# Minibinder design against a HEPN domain-containing protein from the Terrabacteria group

Target sequence: MNPLPEHWLRFAREDLRMAELAFEDEIYNQTCFHAHQAIEKALKACLEAEGKLPPRTHKIADLIARVRGLSLSDLEGKSLRMDRFDIPPRYPDALPGMLPEGWPGRAEALEALDRAREALRRVEALR

Starting binder sequence: PSRKARILILSQIVYLRDRLATGELDPEDREAVRRMIRRLEEIVASGGEPTPEEMAELEALDARI

The two are predicted to dock like this:
Amino acid sequence: MNPLPEHWLRFAREDLRMAELAFEDEIYNQTCFHAHQAIEKALKACLEAEGKLPPRTHKIADLIARVRGLSLSDLEGKSLRMDRFDIPPRYPDALPGMLPEGWPGRAEALEALDRAREALRRVEALR
Amino acid sequence: PSRKARILILSQIVYLRDRLATGELDPEDREAVRRMIRRLEEIVASGGEPTPEEMAELEALDARI
Repeated sequence: MNPLPEHWLRFAREDLRMAELAFEDEIYNQTCFHAHQAIEKALKACLEAEGKLPPRTHKIADLIARVRGLSLSDLEGKSLRMDRFDIPPRYPDALPGMLPEGWPGRAEALEALDRAREALRRVEALR
Repeated sequence: PSRKARILILSQIVYLRDRLATGELDPEDREAVRRMIRRLEEIVASGGEPTPEEMAELEALDARI
């Protein structure tokens, strides 16, 4: 098995840190976006370590289907809704407190963050 | 600038760096992204905020990439 590519892991860790910072400041849409990005990059690191070319997809479900060296199926299930968070941050539209629905809220953001933490923990364990 | 504003600028920088690293951008878009990253990094370092003109440029770039 090839070593995990450090550039993907570095990007994944950076996204996880951003998700945590956003969560602390109650910026939940950014929490979810960066949590999604962290998972995507962790999975791309796995694909490269398996000698595969990472696909251009941003869909976590597509990436999970291709990774063989790590079981992440429990993150795929209802977490397929994580692919709903693949919306690039836009500085004016990301301002909290302007959305009357409050979606994503704290509960959704915490779930996304916890899934990103677990995904990165499992991938880092392969090192 | 508020702490939330700083976090939003940092979030944008991370996103643009990721787009640059994927290799999916045309050369013109890559250069525009590099310029925007440098400008956003300068803004963060100075404790300022993007101008309305810079925000419009960022929105136009986001729509293209």

All structures and binding outcomes here were computational predictions, and none was measured.

## Helices 1 and 3 facing target D25 and the P88–P96 stretch

E59Q, in binder helix 3, left predicted binding unchanged, so the starting design remained the reference. E59 had only grazed target P92, and the neutral glutamine found no lasting partner. Binder L8 also lost its contact with target A94, at no evident cost.

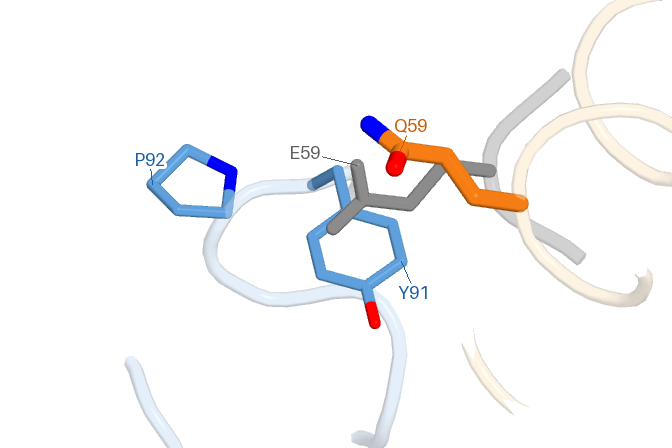
E59Q near target Y91 and P92, with the old side chain in gray, the new one in orange and target residues in blue. Dashes in these pictures mark polar contacts in a single prediction; the text goes by what most predictions agree on, which may be fewer bonds.

Y15F, in helix 1, was predicted to be harmless but no help, and was not kept. Both rings lay against target F33, P88 and P89, suggesting that this nonpolar patch had little use for the tyrosine hydroxyl.

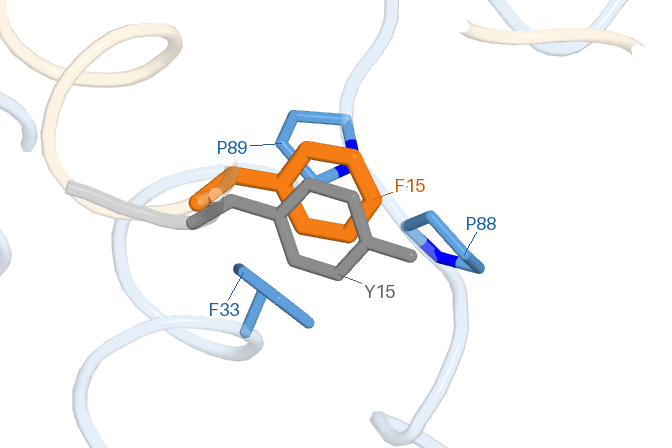
Y15F with target F33, P88 and P89.

The R3L candidate ranked worse than the reference and was dropped. Near the start of helix 1, binder R3 had rested against target D25 and formed a salt bridge with it. Leucine cannot pair with a carboxylate, which may explain the loss, although the modelled complex was too uncertain to show new contacts.

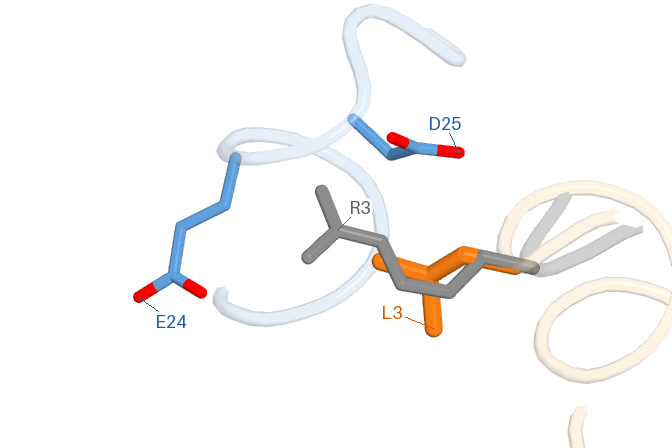
R3L beside target E24 and D25.

With L8I in helix 1, predicted binding was about the same, and leucine stayed. Isoleucine preserved the contacts with target I27, Y91, A94 and L95 but not with Q30. Either aliphatic shape seemed to suit this largely hydrophobic surface.

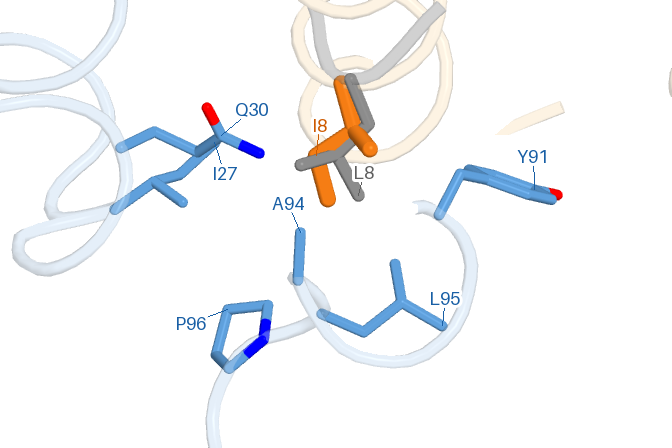
L8I among target I27, Q30, Y91, A94, L95 and P96.

D62N, in helix 3, was predicted to be helpful and became the reference. The aspartate had brushed target P89 and R90, whereas the uncharged asparagine brushed only P89. Elsewhere, binder I7 gained contact with target M18, and binder M55 lost contact with target P92. These small shifts did not clearly explain the gain.

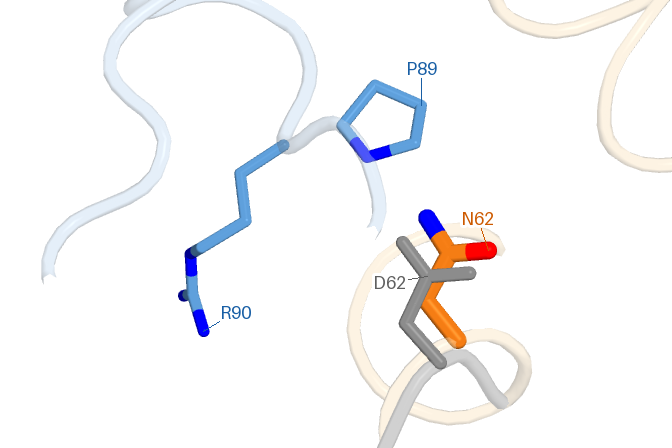
D62N near target P89 and R90.

## Helix 1 along the target's helices and Y91

T22F, at the far end of helix 1, greatly improved predicted binding and was carried forward. Threonine had made no consistent contact, but phenylalanine reached target H7, W8, F11 and K41. Setting a large nonpolar ring against aromatic side chains and a lysine's hydrocarbon stem probably accounted for the gain, which came even though binder I7 lost contact with target M18.

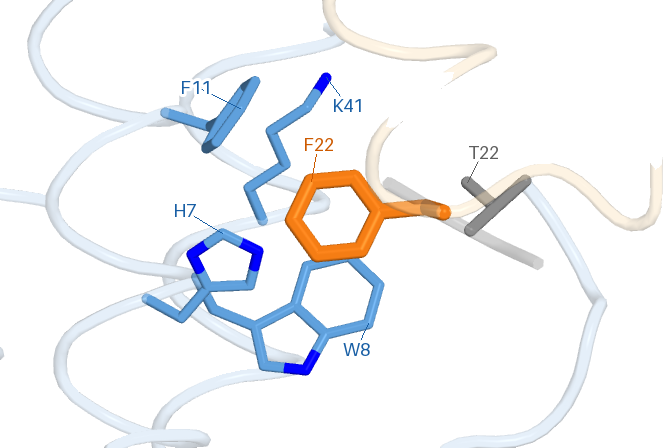
T22F with target H7, W8, F11 and K41.

I9M, in helix 1, ranked level with the reference and was not adopted. Branched isoleucine and flexible methionine each leaned on target Y91, so the substitution added no new partner.

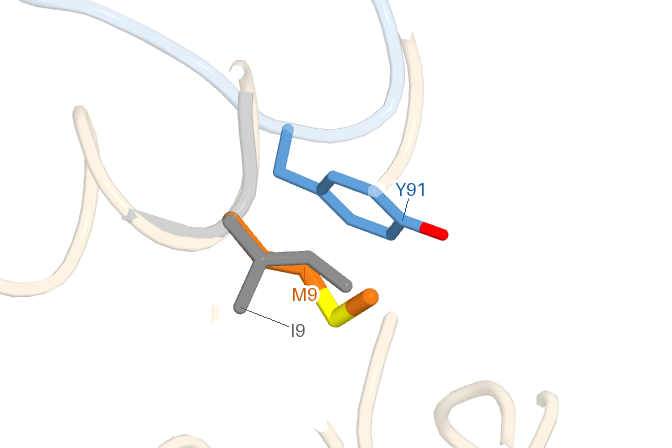
I9M beside target Y91.

The F22Y candidate was predicted to bind far worse, and phenylalanine was retained. Tyrosine still met target H7, W8 and F11, but neither it nor binder D18 now packed against target K41. The added hydroxyl may have been hard to accommodate, through either its bulk or its need for a hydrogen-bond partner. The same hydroxyl had made no evident difference at binder position 15.

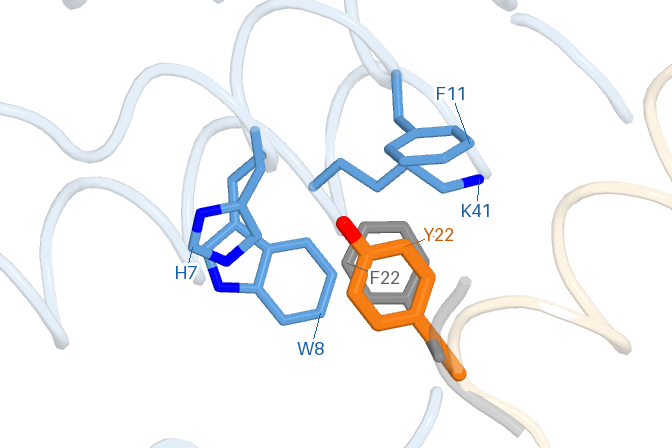
F22Y with target H7, W8, F11 and K41.

Predicted binding was unchanged by I7V in helix 1, and the reference stood. Valine, one carbon smaller, touched target A22, D25 and I27 just as isoleucine had, so the extra carbon appeared dispensable.

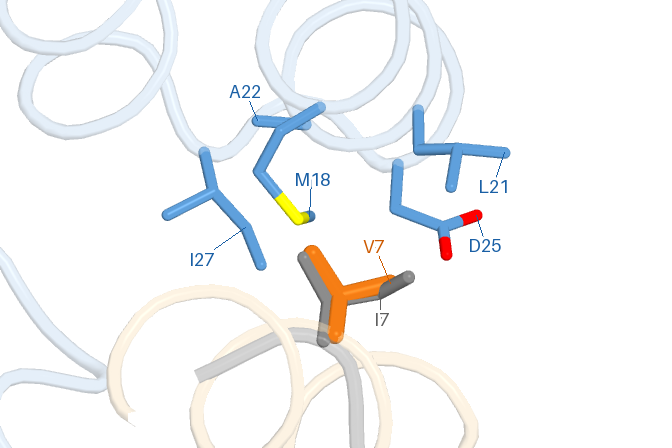
I7V among target M18, L21, A22, D25 and I27.

## Around target P89, R90 and Y91

L58F, in helix 3, ranked better and became the reference. Leucine had scarcely reached target Y91, while phenylalanine packed against it. Binder Q12 also gained hydrogen bonds to the backbone of target P89 and R90 and settled against P89, although binder L8 lost target I27. The larger ring may have helped both directly and by seating this loop against helix 1.

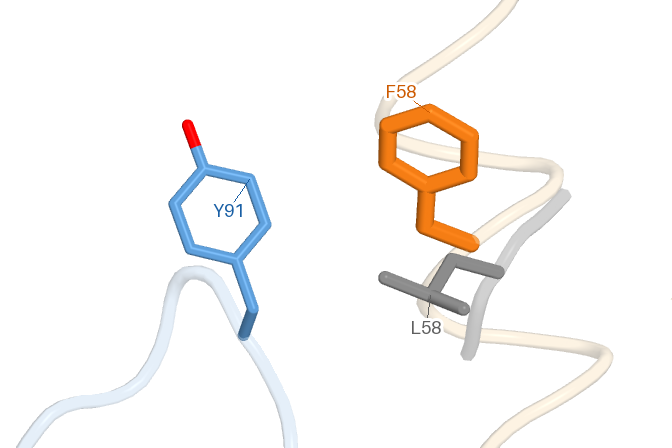
L58F beside target Y91.

I9M, tried again with binder F58 present, was predicted to be harmful and was discarded. Methionine still touched target Y91, but binder Q12 lost the contacts it had just gained. Binder E59 also came near the like-charged target D93, and new packing of binder L8 on target Q30 and binder P50 on target Y91 did not compensate. The earlier reference had lacked those Q12 contacts, which may be why it tolerated methionine.

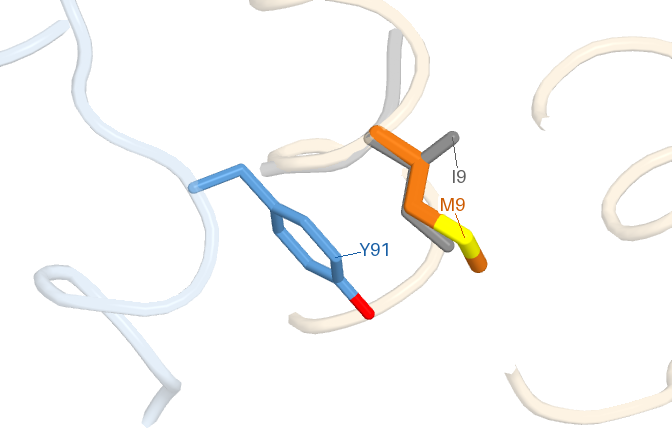
I9M beside target Y91, in the binder carrying F58.

Q12Y, in helix 1, reduced predicted binding and was not kept. Glutamine had hydrogen-bonded to the backbone of target P89, R90 and Y91, whereas tyrosine only packed against those residues. Binder Y15 also lost target F33, and binder N62 lost target R90. Despite gains elsewhere, including a salt bridge from binder R17 to target E14, a ring seemed a poor replacement for an amide able to satisfy the loop's backbone.

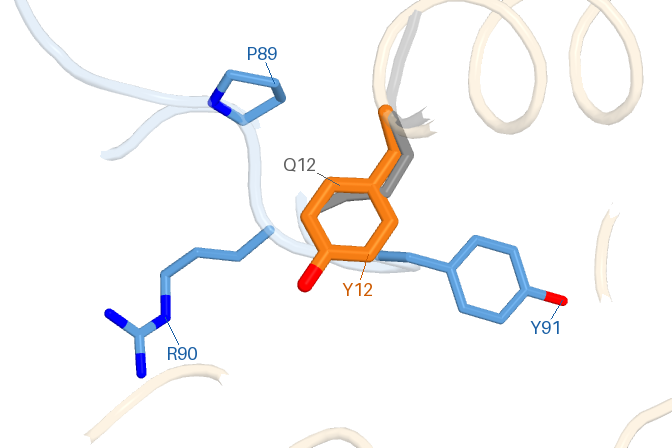
Q12Y with target P89, R90 and Y91.

## Helix 1 facing target F11, H34 and K41

The R17M candidate ranked worse, so arginine stayed. Both side chains made only glancing contact with target F11, and binder L8 regained target I27, so the contacts did not explain the result. Lost positive charge was a possible cause, since R17 had paired with target E14 in some other models, including the starting one.

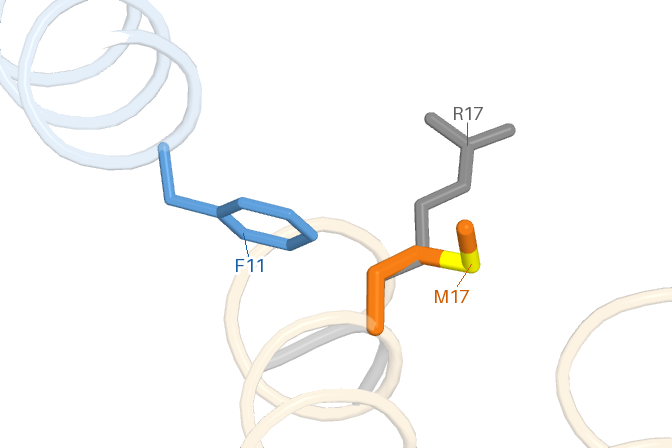
R17M near target F11.

S11F was predicted to be very harmful and was rejected. Binder S11 had sat against target M18 and H34, hydrogen-bonding to Q30 and H34. No reliable binding arrangement emerged for the candidate. Phenylalanine cannot form those bonds and was probably too large for the space.

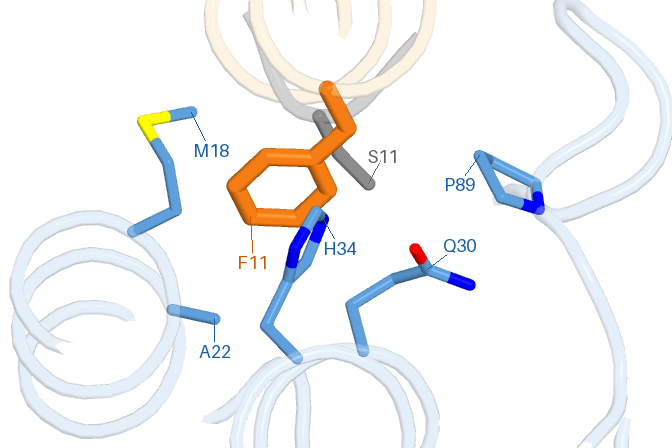
S11F among target M18, A22, Q30, H34 and P89.

With A21V, predicted binding was reduced, and alanine was retained. Valine kept the contact with target F11 and added H7, while binder R17 gained a salt bridge with target E14. However, binder Q12 no longer packed against target P89. The branched side chain may have nudged the helix out of position, and valine also favors helices less than alanine does.

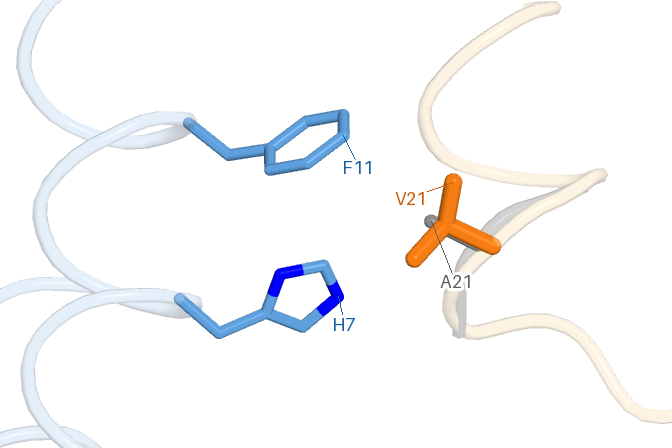
A21V with target H7 and F11.

L10M and D18S, made together, were predicted to be helpful, and both entered the reference. Methionine lay against target M18 as leucine had. Binder D18 had packed on and formed a salt bridge with target K41, but it also sat close to the negatively charged target D15. Serine hydrogen-bonded to K41 without that repulsion. This was a plausible source of the gain, but neither substitution was tested alone.

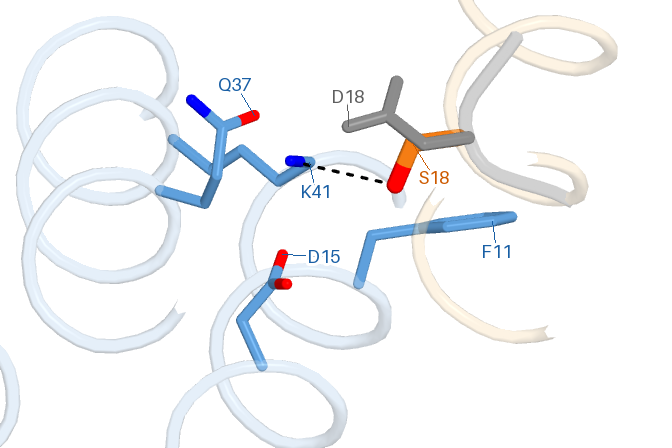
D18S with target F11, D15, Q37 and K41.

## The interface edges at target R90 and F11

A63S, in helix 3, made no real difference to predicted binding and was not carried forward. Alanine had hardly touched target R90, and serine formed a hydrogen bond with it. That bond may merely have replaced interactions with water.

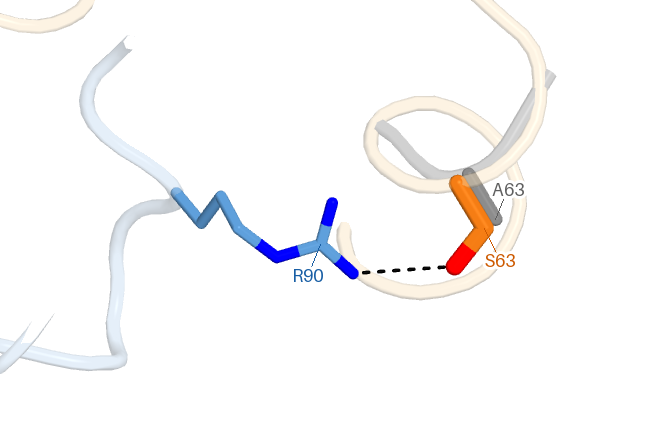
A63S beside target R90.

R17K, in helix 1, ranked about the same, leaving the reference in place. Lysine, like arginine, only skimmed target F11. Together with the methionine result, this suggested that a positive charge mattered more here than the exact side chain.

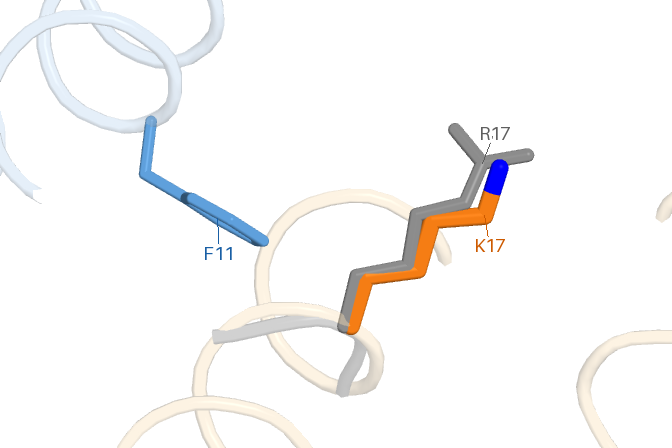
R17K near target F11.

## The whole interface

The best design carried L10M, D18S, T22F, L58F and D62N. It ranked far better than the starting binder, and its interface was predicted with confidence.

Final binder sequence: PSRKARILIMSQIVYLRSRLAFGELDPEDREAVRRMIRRLEEIVASGGEPTPEEMAEFEALNARI

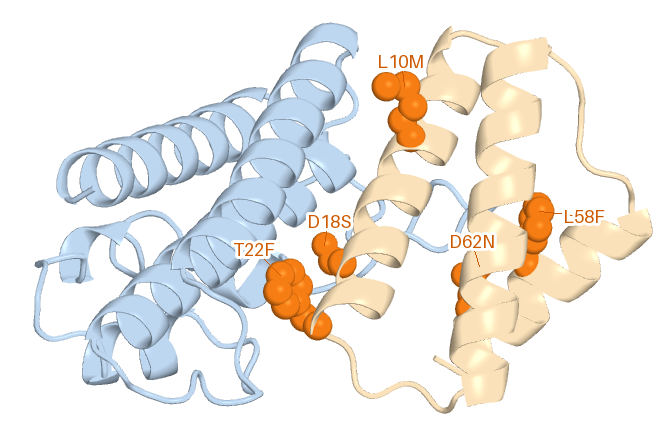
The final complex, with the target in pale blue, the binder in pale orange and side chains that differ from the start as orange spheres.

The predictions favored a binder whose helix 1 carried most of the interface, with aromatic rings at particular sites. Binder F22 gave the largest gain and finally lay against target P3, H7, W8, F11 and K41. Binder F58 met target Y91, with isoleucine preferred over methionine at position 9 once that ring was present. Binder position 15 accepted tyrosine or phenylalanine against target F33, P88 and P89, and positions 7 and 8 tolerated similar aliphatic side chains.

Among polar contacts, the predictions favored binder R3 opposite target D25, a small hydrogen-bonding S11 at target Q30 and H34, and the Q12 amide against the backbone of target P89 to Y91. Binder position 17 did best with a positive charge, and position 62 with asparagine, which in the final model hydrogen-bonded to target R90 and the Y91 backbone. Neutral S18 between target D15 and K41 was supported only in combination with binder M10.

The predictions argued against large rings at binder positions 11 and 12, a branched side chain in place of A21, a hydroxyl on the F22 ring, and nonpolar replacements for R3 or R17.